# Nanobody substitutions against a Flavobacteriaceae arsenate reductase

Target, arsenate reductase from Flavobacteriaceae: MRKVYYLSSCDTCKRILNDLQLPTDFELQDIKKIPISETDLDFLKSKVGNYEVLCNKRSQLYKSRNLKAQNLTENEYKQLILEHYTFLARPVIVVDEQVFVGNATKTIQVVKQYLGNV

Starting nanobody, numbered sequentially along the chain: QVQLVESGGGSVQAGGSLRLSCAASGSISGILFMGWYRQAPGKQRELVAAIRSSGTTIYADFVKGRFTISRDNAKNTVYLQMNSLKPEDTAVYYCKALLTLISYYGLFEDYWGQGTQVTVSS

Predicted complex (target, then binder):
């Protein structure tokens, strides 16, 4: 599977997608238009190890609900991400069996290397 | 920690062949890919070929089918078979391993070998 979960209203996501110059066989999913399914989320979790790392803790909903103080369980992280698209960390880039999460410069540089673009 | 040891370099005439080996040892779980870069005098280091953890391969455009990368998983060793060598292939060839420590935190490490000289005379 070659796929990116992103948010089209996120300037950082758009810059990253432009920088990556992904091959045309990548499916691009705008998570506002098509929220991540439970099946897809469970696949990502199986590759990265837990739901917490897939959660966007910088979202306005995360802050306004004071979730940092609540010591969330794995199931609670899963349910947050399924509840609202802003709880999914972005971008999430899937290259076959390898999953890359977030917008860190080193992560994006590694994605480029893994794709062979450098 | 990971150590990479290259071997198989040397001098050959144009049209000849060499086979490079790179053995990885140490804490080698989490390798995303291993491969070969080269650096000619006065040039930047450039990718030659790599093999991903999935087994799929990457080749630079200048390889044009002359080189083949392969892997022996039991020995944690990658090989670069270099055929139809040209004088412009003259360079120091470096083995590289890219490891993920914690991919979701963006923690990745590069390990490099010391390099092996390849010289192709006309």
């Amino acid at each position: 599977m070659r796929k990116v979960y992103y948010l089209s209203s996120c300037d950082t996501c758009k810059r990253i997608l432009n920088d990556l110059q992904l091959p045309t066989d990548f499916e691009l999913q705008d998570i506002k238009k098509i929220p991540i399914s439970e099946t897809d989320l469970d696949f990502l979790k199986s590759k990265v190890g837990n739901y917490e790392v897939l959660c966007n803790k910088r979202s306005q909903l995360y802050k306004s609900r004071n979730l940092k103080a609540q010591n969330l369980t794995e199931n609670e992280y899963k349910q947050l991400i399924l509840e609202h698209y802003t709880f999914l960390a972005r971008p999430v880039i899937v290259v076959d069996e390898q999953v890359f999460v977030g917008n860190a410069t080193k992560t994006i540089q590694v994605v480029k290397q893994y794709l062979g673009n450098v | 920690q990971v150590q990479l040891v290259e071997s198989g370099g040397g001098s050959v005439q144009a049209g000849g062949s060499l086979r490079l080996s790179c053995a990885a040892s140490g804490s080698i779980s989490g390798i995303l890919f291993m491969g070969w870069y080269r650096q000619a005098p006065g040039k930047q280091r450039e990718l030659v070929a790599a093999i991903r953890s999935s087994g799929t391969t990457i080749y630079a455009d200048f390889v044009k089918g002359r080189f083949t990368i392969s892997r022996d998983n039991a020995k944690n060793t990658v090989y670069l078979q270099m055929n139809s060598l040209k004088p412009e292939d003259t360079a120091v060839y470096y083995c590289k391993a890219l490891l993920t420590l914690i991919s979701y935190y963006g923690l990745f490490e590069d390990y490099w070998g010391q390099g092996t000289q390849v010289t192709v005379s006309s």

All structures and binding outcomes described here come from computational prediction rather than measurement.

## Step 1: Valine in place of Ile58

With valine in place of the binder's Ile58, binding is predicted to be poorer. The CDR2 isoleucine rests against Gly116 in a target loop, whereas the variant cannot be placed reliably on the target. Glycine has no side chain to meet its partner, so isoleucine's extra carbon may be needed to reach the backbone.

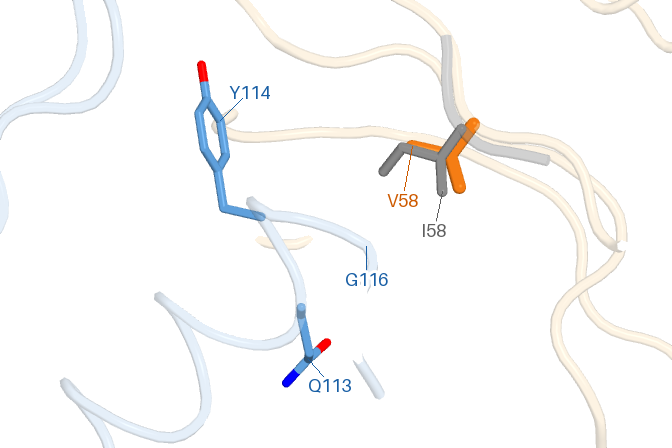
Valine in place of Ile58 near target Gln113, Tyr114 and Gly116, with the old side chain gray, the new one orange and target residues blue. Each close-up shows one of several predicted models, with close polar atoms joined by dashes; some don't hold up in repeat predictions, and the text doesn't count them.

## Step 2: Glutamine in place of Tyr104

The variant with glutamine in place of Tyr104 is predicted to bind much less tightly than the current lead, still the starting design. This CDR3 tyrosine lies against the target's Val48 and Val53, and without it no dependable binding arrangement emerges. A flexible polar amide is probably a poor replacement for a ring covering nonpolar side chains.

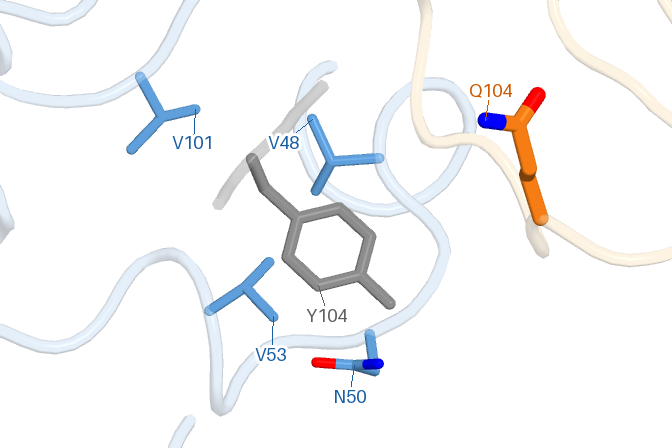
Glutamine in place of Tyr104, laid onto the earlier design's pose, with target Val48, Asn50, Val53 and Val101.

## Step 3: Leucine in place of Lys96

If leucine is introduced in place of Lys96, the predicted verdict is a large impairment. The lysine, at the base of CDR3, donates a hydrogen bond to Gln113 on a target helix. Leucine cannot do so, which may explain why the variant's position on the target is uncertain.

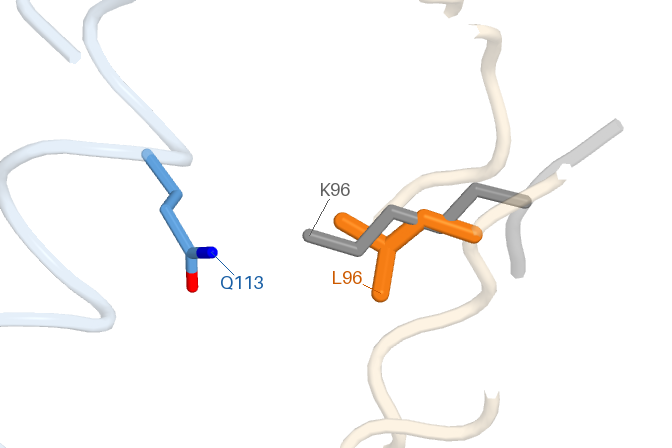
Leucine in place of Lys96, with target Gln113.

## Step 4: Aspartate in place of Ser53

With aspartate in place of the binder's Ser53, binding is expected to be better. The CDR2 serine only grazes the target's Tyr114, but aspartate forms hydrogen bonds with both that residue and the target's Gln98. Its carboxylate reaches farther and is a good acceptor for amide and phenol groups, a likely source of the gain. This variant becomes the current lead.

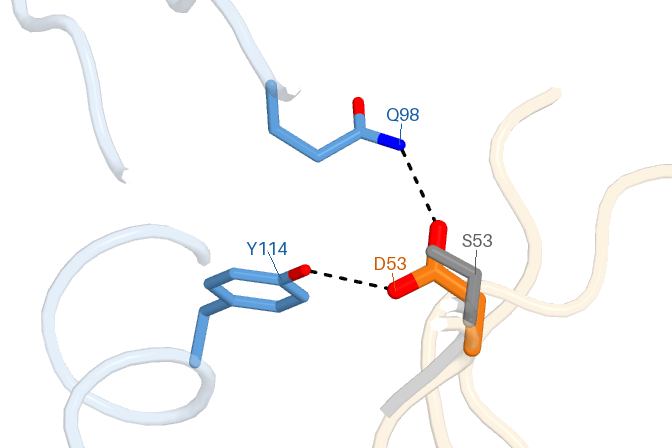
Aspartate in place of Ser53, with target Gln98 and Tyr114.

## Step 5: Isoleucine in place of Phe33

The variant with isoleucine in place of Phe33 is modelled as binding less tightly than the current lead. The CDR1 phenylalanine sits against the target's Gln113, while isoleucine only brushes Gln113 and Tyr114. The binder's Phe108 also loses contact with target Lys106, Thr107 and Val110. New contacts, including a salt bridge from binder Glu109 to Lys106, apparently fail to compensate. Branching next to the backbone may give isoleucine an awkward shape here, and it is not kept.

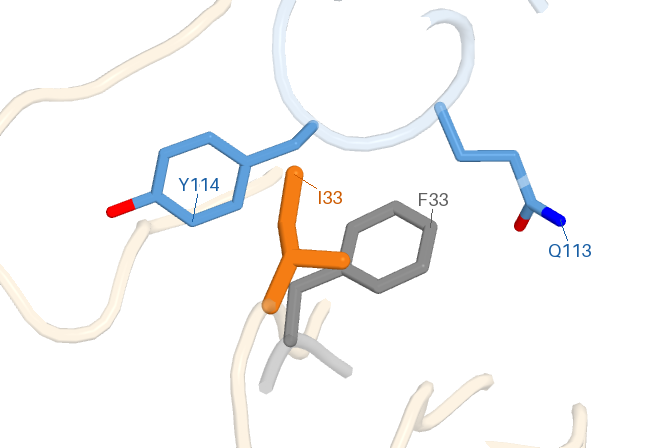
Isoleucine in place of Phe33, with target Gln113 and Tyr114.

## Step 6: Serine in place of Arg52

Introducing serine in place of Arg52 is predicted to impair binding. The CDR2 arginine lies along the target's Tyr114 and hydrogen-bonds to the backbone of Tyr114 and Leu115. Serine bonds instead to the backbone of target Asn117, and the nanobody shifts. Binder Phe33 and Thr56 gain contact with Asn117, but Ile58, Lys96 and Leu98 lose their respective partners, Gly116, Gln113 and Val110. Serine may offer too little surface against Tyr114 to hold the original arrangement, so arginine stays.

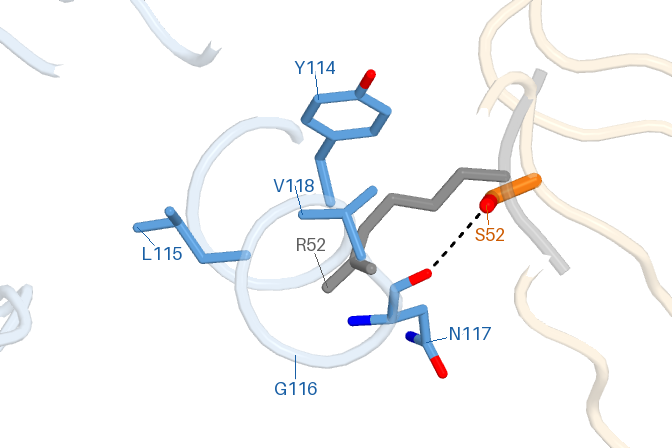
Serine in place of Arg52, with target residues Tyr114 through Val118.

## Step 7: Leucine in place of Phe33

With leucine in place of Phe33, binding is predicted to be better. Leucine maintains the contact with target Gln113, and the binder's Tyr105 gains a hydrogen bond to the backbone of target Val101. A ring is evidently unnecessary. Leucine, like phenylalanine, branches farther from the backbone than isoleucine and may therefore fit better, although the local contacts do not explain its advantage over phenylalanine. Leu33 joins Asp53 in the current lead.

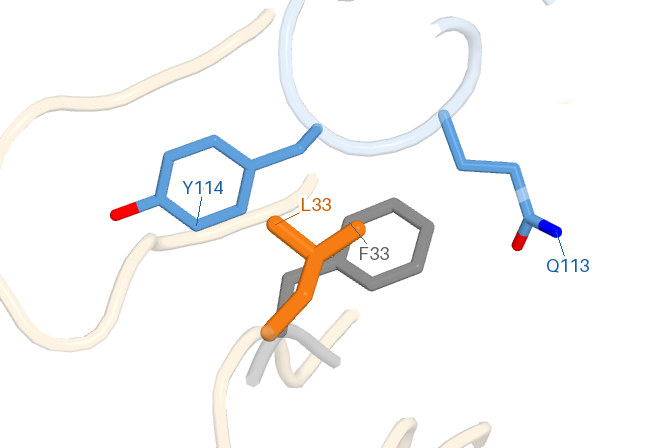
Leucine in place of Phe33, with target Gln113 and Tyr114.

## Step 8: Arginine in place of Ile58

The variant with arginine in place of Ile58 is expected to bind far less tightly than the current lead. Arginine still touches target Gly116 and extends to Asn117, but the binder's Phe108 comes away from target Lys106 and Thr107. Reach alone thus seems insufficient, and a long, charged side chain may unsettle the wider interface. Isoleucine is retained.

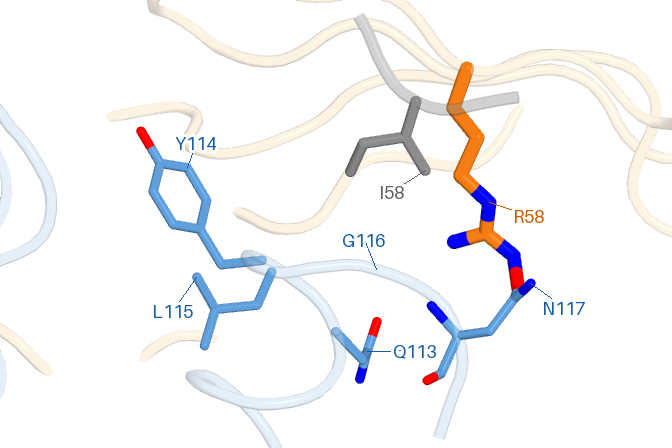
Arginine in place of Ile58, with target residues Gln113 through Asn117.

## Step 9: Glutamate in place of Phe108

If glutamate is introduced in place of Phe108, the computed verdict is a severe impairment. The CDR3 ring spans the target's strand residue Phe100 and helix residues Lys106, Thr107 and Val110. Glutamate keeps only Val110, and although binder Tyr104 gains contact with target Val53, the bond from Tyr105 to target Val101 disappears. A carboxylate probably suits this largely nonpolar surface poorly, even with a lysine nearby.

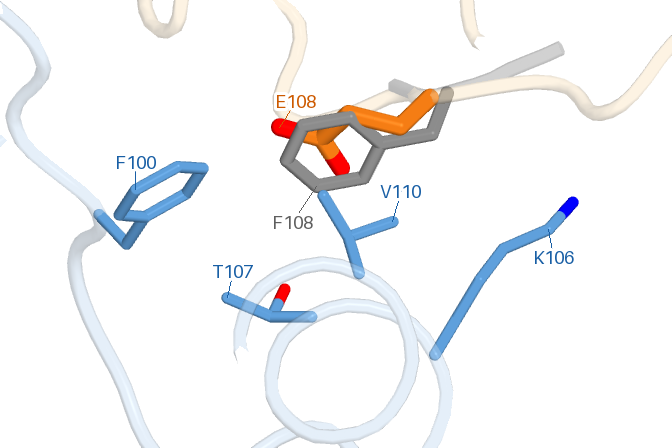
Glutamate in place of Phe108, with target Phe100, Lys106, Thr107 and Val110.

## Step 10: Leucine in place of Phe108

With leucine in place of Phe108, binding is predicted to be much poorer. Like glutamate, leucine retains only target Val110, and the binder's Tyr105 again loses its bond to target Val101. Since leucine is nonpolar, charge cannot be the whole explanation at this position. The breadth and flatness of the ring appear to matter, and phenylalanine stays.

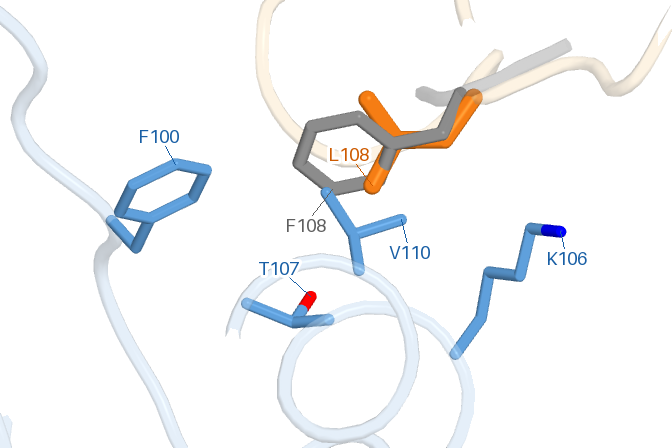
Leucine in place of Phe108, with target Phe100, Lys106, Thr107 and Val110.

## Step 11: Arginine in place of Thr100

The variant with arginine in place of Thr100 is predicted to bind more tightly than the current lead. The CDR3 threonine has no consistent partner, whereas arginine reaches a target strand and hydrogen-bonds to Gln98 and the backbone of Val99. These bonds, well suited to a long side chain rich in donors, seem to outweigh the loss of binder Tyr105's contacts with target Val101. Arg100 is carried forward with Leu33 and Asp53.

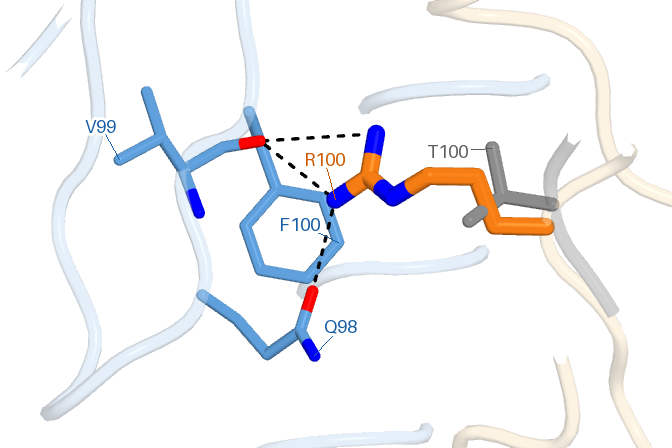
Arginine in place of Thr100, with target Gln98, Val99 and Phe100.

## Step 12: Leucine in place of Phe108, alongside Arg100

When leucine is introduced in place of Phe108 in the current lead, the predicted verdict is again a large impairment. This time leucine holds on to target Lys106, Thr107 and Val110, losing only Phe100. That points to contact between the aromatic rings of binder and target as an important part of this position's contribution.

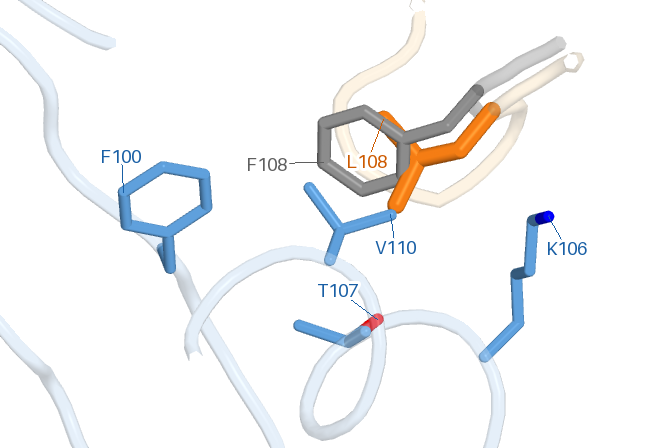
Leucine in place of Phe108 in the Arg100 design, with target Phe100, Lys106, Thr107 and Val110.

## Step 13: Tyrosine in place of Phe108

With tyrosine in place of Phe108, binding is expected to be comparable. Tyrosine preserves all the ring's contacts, including target Phe100, which supports the case for an aromatic residue. Elsewhere, binder Asp53 settles against target Gln98, while binder Arg52 approaches the like-charged target Arg2. The hydroxyl brings no evident benefit, and the current lead is unchanged.

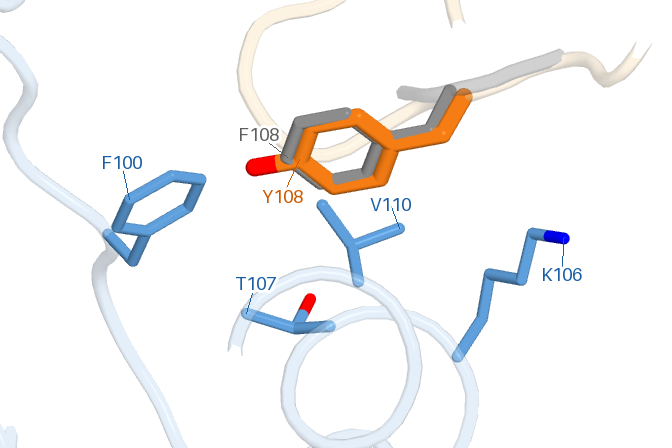
Tyrosine in place of Phe108, with target Phe100, Lys106, Thr107 and Val110.

## Step 14: Methionine in place of Leu32

The variant with methionine in place of Leu32 is predicted to bind about as tightly as the current lead. Both CDR1 side chains nestle against target Gln98, Phe100 and Tyr114, suggesting that either nonpolar shape fits. Binder Tyr105 gains contacts with target Val99 and Val101, but binder Leu98 leaves target Gln113, and Arg52 again nears target Arg2. Leucine is kept.

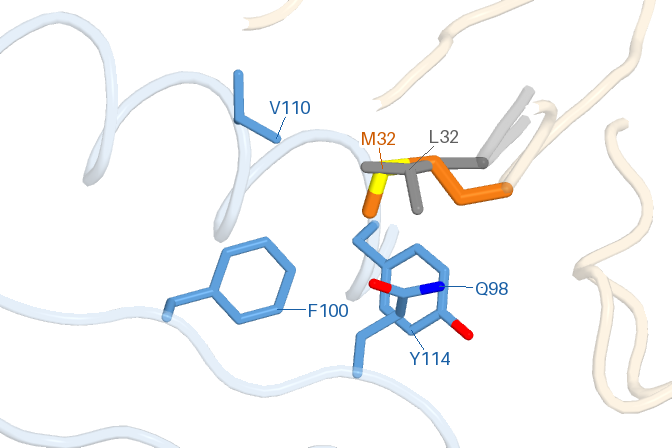
Methionine in place of Leu32, with target Gln98, Phe100, Val110 and Tyr114.

## Step 15: Glutamate in place of Ile58

Introducing glutamate in place of Ile58 is predicted to impair binding greatly. Where isoleucine lies against target Gly116, the glutamate variant yields no trustworthy arrangement from which to read contacts. Taken with valine and arginine, this suggests that the position needs a nonpolar side chain of about isoleucine's size.

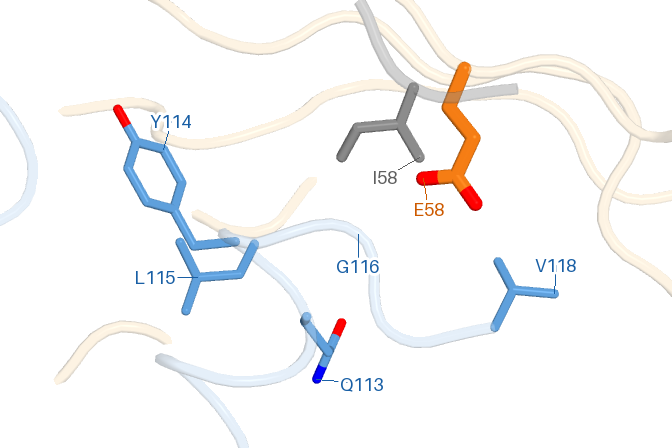
Glutamate in place of Ile58, with target Gln113, Tyr114, Leu115, Gly116 and Val118.

## Step 16: Threonine in place of Arg52

With threonine in place of Arg52, binding is predicted to be comparable. Threonine gives up the backbone hydrogen bonds to target Tyr114 and Leu115 but stays against Tyr114, and binder Tyr105 gains a bond to the backbone of target Val99. Arginine's bonds therefore appear dispensable. Threonine's methyl group may preserve the contact that serine loses, though the two are tested in different backgrounds. The current lead keeps arginine.

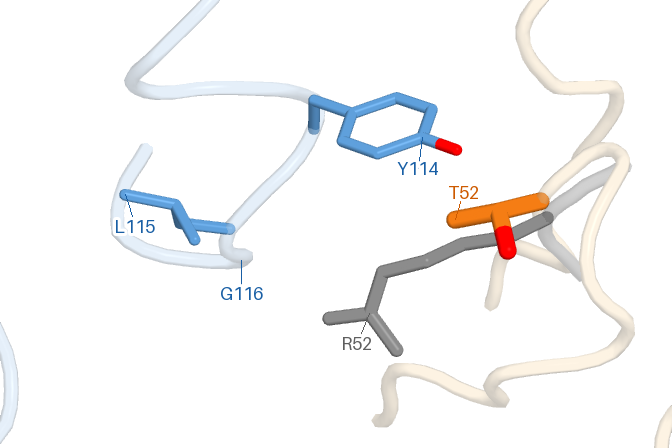
Threonine in place of Arg52, with target Tyr114, Leu115 and Gly116.

## The final design

The best design overall combines leucine in place of Phe33, aspartate in place of Ser53 and arginine in place of Thr100. It is predicted to bind far better than the starting nanobody, with moderate confidence in the modelled interface.

Final sequence: QVQLVESGGGSVQAGGSLRLSCAASGSISGILLMGWYRQAPGKQRELVAAIRDSGTTIYADFVKGRFTISRDNAKNTVYLQMNSLKPEDTAVYYCKALLRLISYYGLFEDYWGQGTQVTVSS

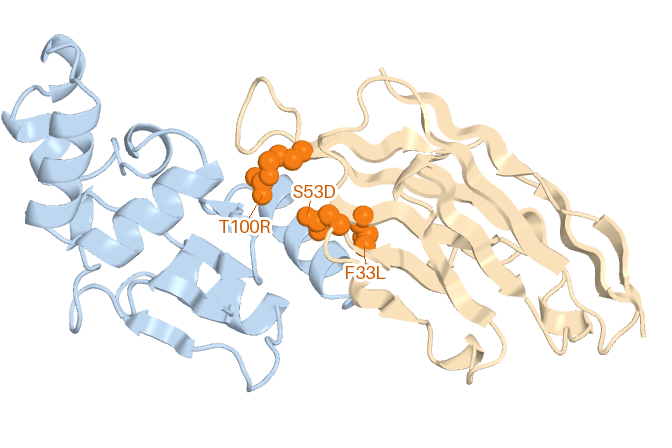
The whole final complex, with the target pale blue, the binder pale orange and the side chains that differ from the start as orange spheres.

## What the target wants from a binder

The predictions favor a binder that covers the target's helix from Lys106 to Leu115 and its strand from Gln98 to Phe100. Nonpolar contact comes from phenylalanine or tyrosine at binder position 108, leucine or methionine at 32, leucine at 33, and isoleucine at 58 against target Gly116. Binder position 52 accepts arginine or threonine, both lying against Tyr114.

The favored polar groups are the binder's Asp53, accepting hydrogen bonds from target Gln98 and Tyr114; Arg100, donating to Gln98 and the Val99 backbone; and Lys96, donating to Gln113. Binder Leu98 against Val110 and Gln113, Tyr105 against Val48, and Asp110 paired with Lys106 complete the modelled interface, but their alternatives are untested.

In the binder, the predictions argue against losing the ring at 108, shortening or charging position 58, and placing isoleucine at 33, serine at 52 or leucine at 96. Glutamine at 104 is also disfavored, although Tyr104 is not among the final design's main contacts.